# A nanobody against a bacterial immunity protein

The starting design is a nanobody that sits against helices and loops of its target, a contact-dependent growth inhibition system immunity protein from Pseudomonadota.

Target: MQNLKEIYISNYKTFDYFVNAYFHQDWREEAKNSEAILELFLTSEDIENIRSLKKDVENIIENEDINQFFTKNVRYFDPKYDFLESGIWQGVSNEAWFKFVDNKLDIFLS

Starting nanobody: QVQLVESGGGLVQAEGSLRLSCLVSGDVFSKYPLGWYRQAPGKQREFVARIFRGGSTNYADSVRGRFTISKDNSKKTLYLQMGSLQPEDTAVYYCRLNSFSSYWGQGTQVTVSS

Numbering runs sequentially along each chain, without an antibody scheme. The nanobody's CDR1 rests on target Y17 and A21, and CDR2 covers Y22, L40 and S44. Its arginines R45, R50 and R96 pair with the target's acidic E29, E30 and D26, while CDR3 extends toward the target's N-terminus. All structures and binding effects here come from computation rather than measurement.

## CDR1 and CDR3 along the target's A21 helix

Y32K replaces a CDR1 tyrosine that lies against target Y17 and A21. The variant is expected to be a weaker binder than the start. It has no reliable pose, so the reason is uncertain, but lysine may be a poor substitute for a ring on this nonpolar patch.

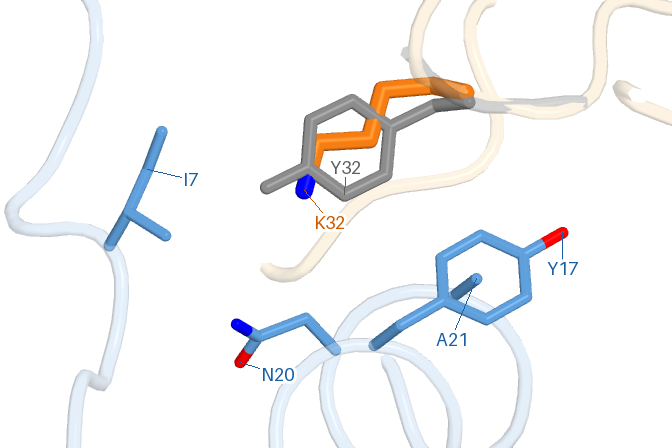
Y32K overlaid on the earlier pose near target Y17 and A21, with the old side chain gray, the new one orange and target residues blue. These views use one predicted model apiece and draw its polar contacts as dashes; the text counts only contacts that most of the models share.

P33R/S101D changes a CDR1 proline touching target A21 and a CDR3 serine touching target K5. Again a weaker binder is expected. The model finds no dependable placement, and neither mutation can be singled out.

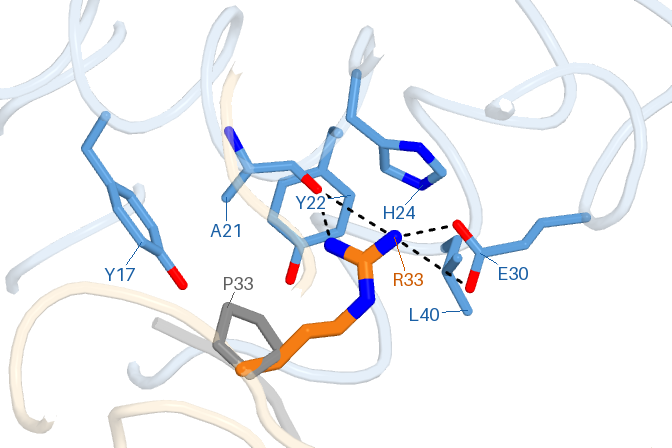
P33R near target Y17, A21, Y22 and H24.

N98Y alters a CDR3 asparagine that contacts target H24 and hydrogen-bonds to E30. This variant is expected to be a stronger binder and becomes the running best. Tyrosine keeps both interactions and also reaches A21, while nanobody F47 and R50 gain hydrogen bonds to the target's E29 and A21, respectively. A ring tipped with a hydroxyl probably suits a site offering both packing surface and a carboxylate.

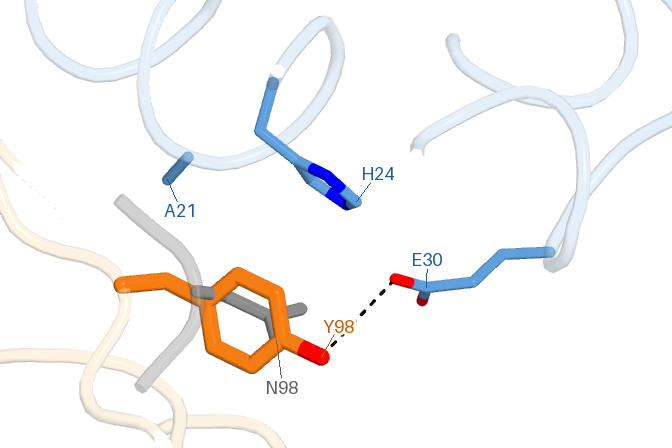
N98Y with target A21, H24 and E30.

S101D now comes alone, at a serine that only grazes target E6. The prediction is for a weaker binder than the running best. Aspartate forms a salt bridge with target K5 and a hydrogen bond with Y76, but the pose shifts and the recently gained F47 and R50 bonds disappear. The local gain may be paid for elsewhere.

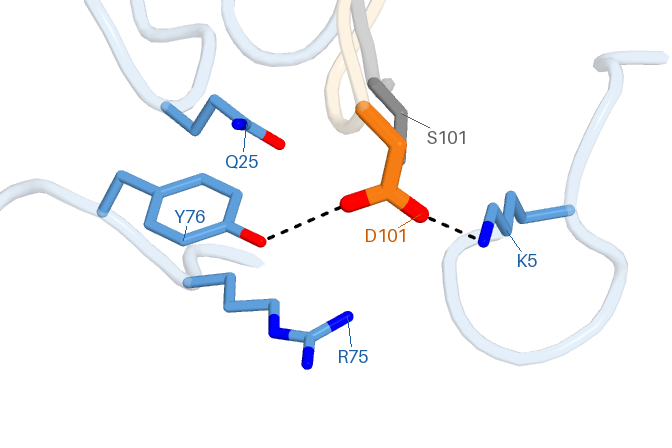
S101D near target K5 and Y76, with the earlier binder overlaid on the new pose.

## The nanobody's charged and aromatic contacts

R53V/F100D removes a CDR2 arginine that engages target Y17 and pairs with E45, along with a CDR3 phenylalanine resting on target Y8 and D16. The pair is expected to make a weaker binder. V53 has no lasting contact, and D100 touches only target E6. Either the lost salt bridge or the swap of a ring for a charge among acidic neighbours could be responsible.

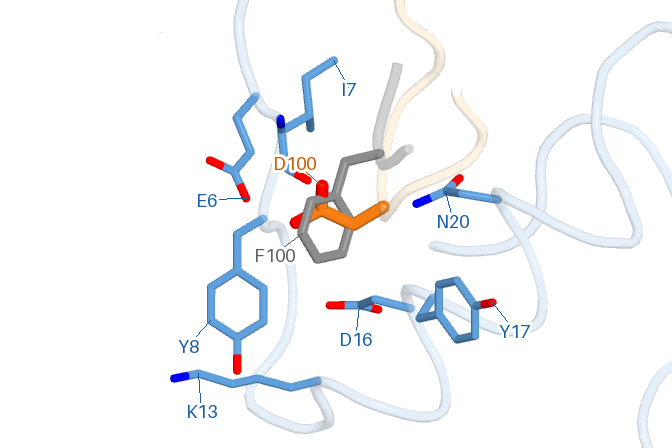
F100D near target E6, Y8 and D16.

Y98M replaces the tyrosine that spans target A21 and H24 and hydrogen-bonds to E30. The expected result is a weaker binder, with no trustworthy pose. Methionine has neither ring nor hydroxyl, which suggests that hydrophobic bulk alone is insufficient here.

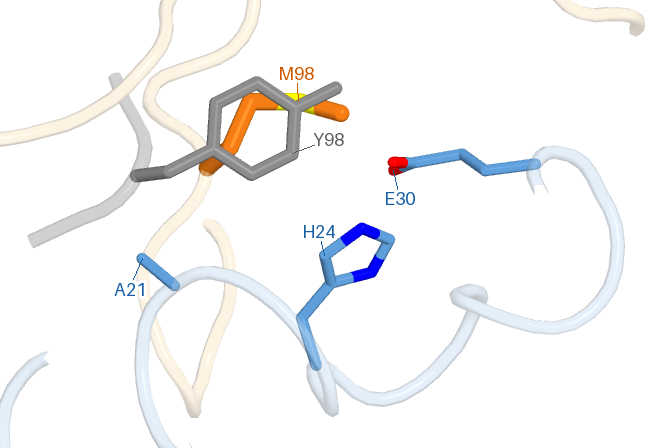
Y98M with target A21, H24 and E30.

P33E/R50G changes the proline, now against target Y17, and a CDR2 arginine that hydrogen-bonds to the target's A21 backbone and H24 and pairs with E30. A far weaker binder is expected. No convincing pose emerges. Removing a positive charge while adding a negative one plausibly clashes with this acidic surface, though the two effects cannot be separated.

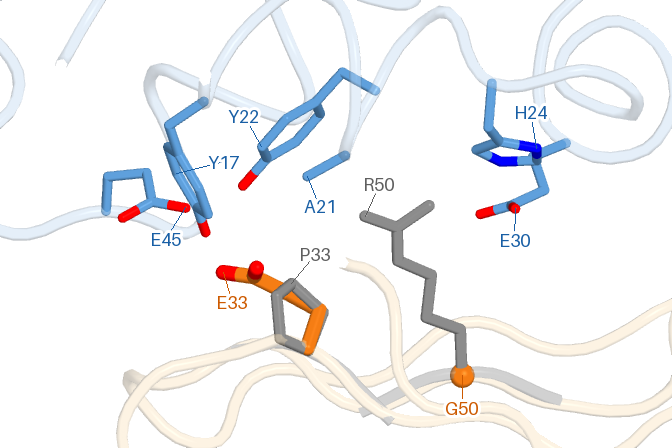
R50G and P33E overlaid on the earlier pose near target Y17, A21, H24 and E30.

F100Y adds a hydroxyl to the ring lying on target Y8 and D16. The variant is expected to be a stronger binder and takes over as the running best. Y100 meets target E6, K13, D16 and Y17, and nanobody Y98 now also leans on E30. With no hydrogen bond evident for the hydroxyl, the benefit may come from how the ring settles in this particular design.

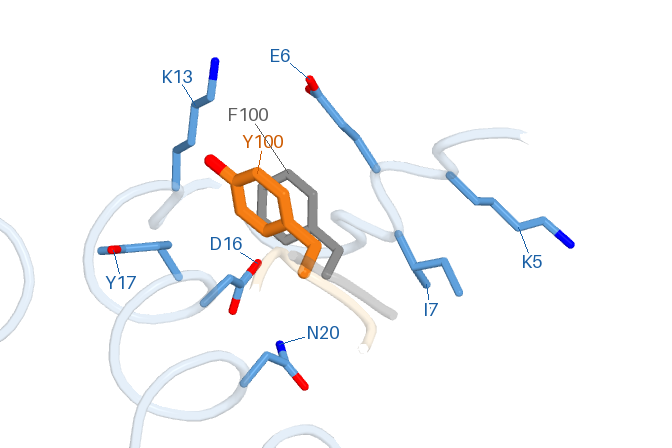
F100Y among target E6, K13, D16 and Y17.

R53T/R96Q takes away two arginines: R53 pairs with target E45, while R96 in CDR3 lies against target H24 and pairs with D26. This is expected to be a much weaker binder. The pose moves, T53 hydrogen-bonds to the target's S44 backbone, and Q96 finds no stable partner. Neutral polar groups seem unable to make up for the lost charge pairing.

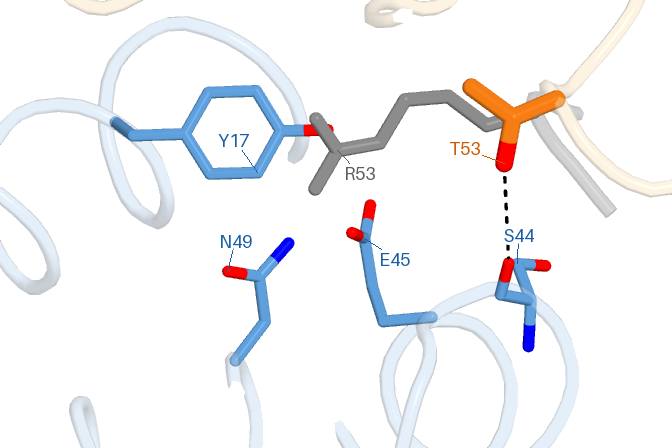
R53T near target Y17, S44 and E45.

## CDR3 at the target's N-terminus

S101D returns on the current running best, where the serine just brushes target K5. Here it is expected to yield a far weaker binder. There is no reliable pose, and so no contacts to explain the size of the loss.

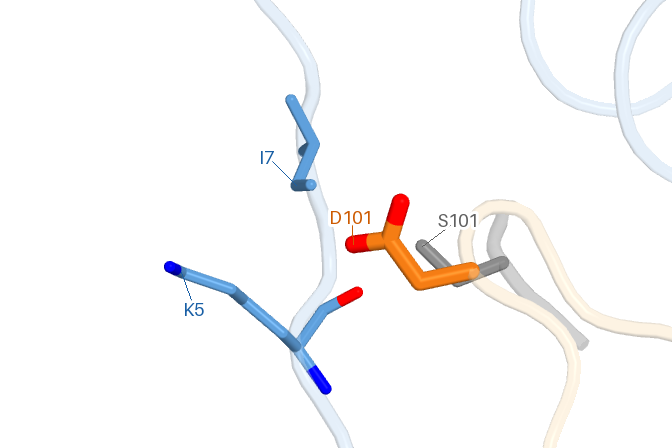
S101D overlaid on the earlier pose near target K5 and I7.

Y103N shortens a CDR3 tyrosine that lies along target Q2, N3 and L4 and hydrogen-bonds to the K5 backbone. The variant is expected to be a weaker binder. Asparagine holds no steady contact, probably because it lacks the reach and flat surface of the ring.

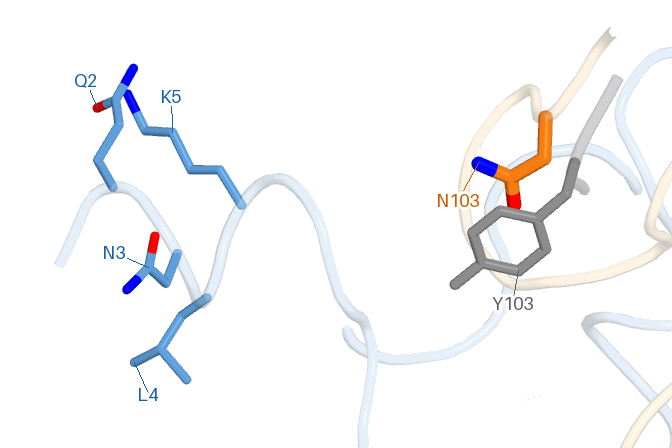
Y103N beside target Q2, N3, L4 and K5.

## CDR2 and CDR3 around target S44 and E30

F52P/G54D changes a CDR2 phenylalanine nestled against target Y22, L40 and S44, and a glycine that skims S44. A far weaker binder is the expectation. P52 retains only S44, and D54 sits loosely by target S44, E45, D46 and N49. Lost hydrophobic packing and repulsion between carboxylates are both plausible causes.

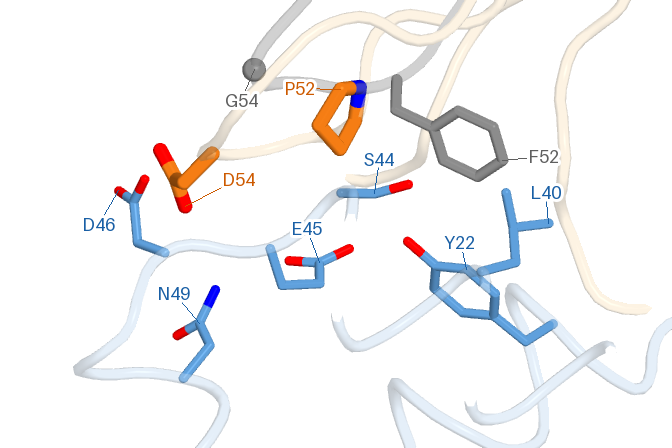
F52P and G54D near target Y22, L40, S44, E45 and D46.

G54L/S101D mutates that same glycine by target S44, together with the serine that brushes target K5. The combination is expected to be a stronger binder, and both mutations enter the running best. L54 lies against target S44, E45 and D46, whereas D101 has no persistent contact. Since S101D alone fared much worse on the same parent, leucine is the likely source of the gain, adding contact surface without adding charge.

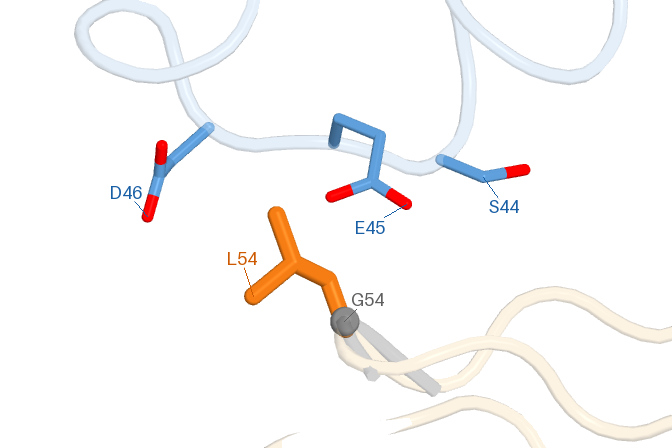
G54L with target S44, E45 and D46.

Y98Q/Y100F changes two CDR3 tyrosines. Y98 covers target A21, H24 and E30 and hydrogen-bonds to E30, while Y100 contacts target Y8, K13, D16 and Y17. Together the mutations are expected to give a far weaker binder. Q98 touches H24 and bonds to the A21 backbone but loses E30. F100 lies among target Y8, V19, N20 and Y76, making backbone hydrogen bonds with N20 and Q25. The lost link to E30 may matter, but this variant cannot apportion the effect.

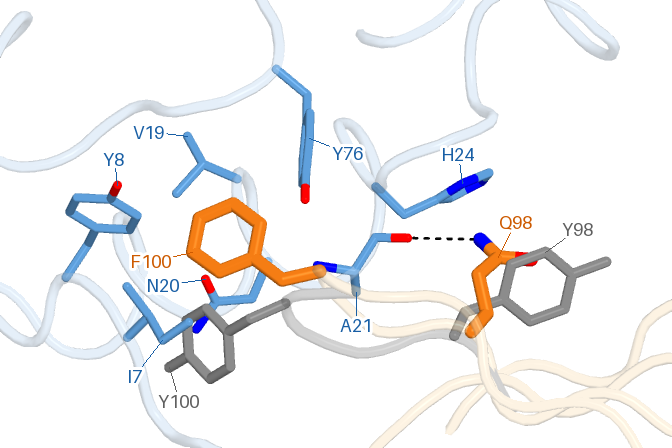
Y100F and Y98Q near target Y8, N20, A21 and H24, with the earlier binder overlaid on the new pose.

N58L/Y100F pairs the same change at Y100 with the replacement of a CDR2 asparagine that hydrogen-bonds to the target's E30 backbone. This variant is expected to be a stronger binder and is the new running best. L58 rests against E30, and F100 against target N20. Leucine's packing may outweigh the lost hydrogen bond, but neither mutation is isolated. The hydroxyl at position 100 appears dispensable in this setting.

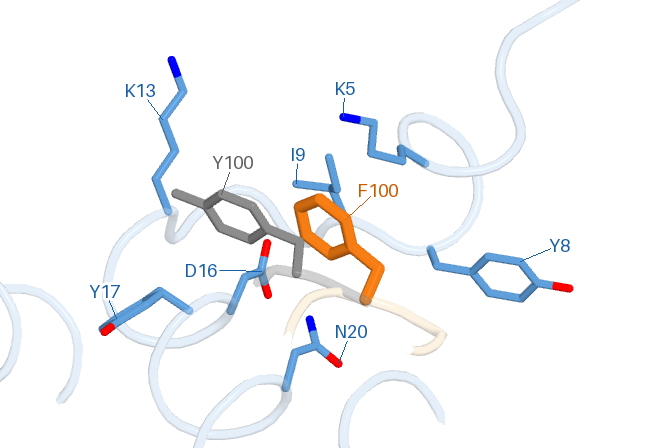
Y100F near target Y8, K13, D16, Y17 and N20.

Y98Q then comes alone, replacing the tyrosine that still covers target A21, H24 and E30 and bonds to E30. A weaker binder is expected. Glutamine touches A21 and H24 and hydrogen-bonds to the target's N20 backbone, but again lets go of E30. As with methionine, a flexible side chain seems unable to match tyrosine's combination of ring and hydrogen bond.

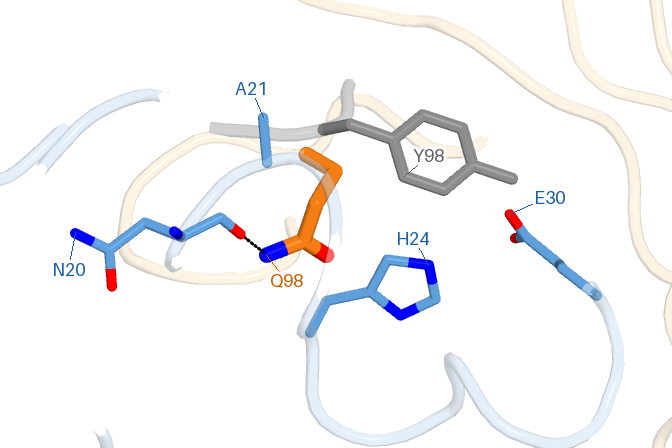
Y98Q with target N20, A21, H24 and E30.

## The assembled interface

The best design overall carries G54L/N58L/N98Y/S101D, with position 100 back at its original phenylalanine. It is expected to be a far stronger binder than the start, and its interface is modelled with confidence. In this model, its D101 forms a salt bridge with target R75.

Final nanobody: QVQLVESGGGLVQAEGSLRLSCLVSGDVFSKYPLGWYRQAPGKQREFVARIFRLGSTLYADSVRGRFTISKDNSKKTLYLQMGSLQPEDTAVYYCRLYSFDSYWGQGTQVTVSS

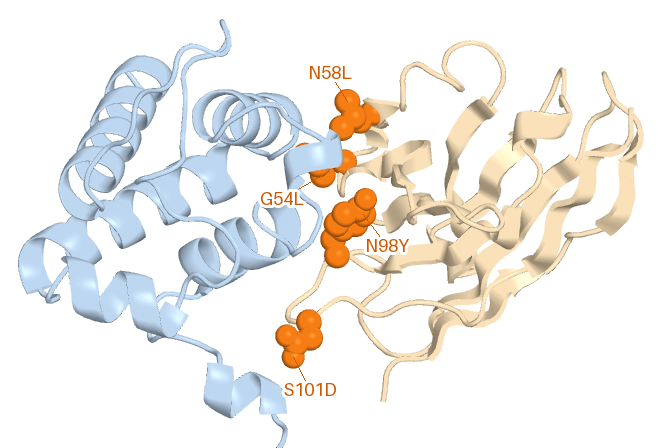
The final complex, with the target pale blue, the nanobody pale orange and side chains that differ from the start as orange spheres.

The predictions favor a binder that answers the target's acidic residues with arginines: R50 for E30, R53 for E45, and R45 and R96 for D26. They also favor aromatic packing, with Y32 on target Y17, F52 against Y22, L40 and S44, and above all tyrosine at 98, spanning A21 and H24 while bonding to E30. Leucine suits position 54 and appears compatible with 58. Position 100 accepts phenylalanine or tyrosine depending on context, and 103 prefers tyrosine to asparagine.

The predictions disfavor trading those rings for small or flexible side chains. Variants that remove arginines or put new charges at positions 33, 54 or 100 also fare poorly, although each of those mutations comes paired with another. Aspartate at 101 calls for caution: despite its modelled salt bridges, it accompanies a predicted gain only when introduced with G54L.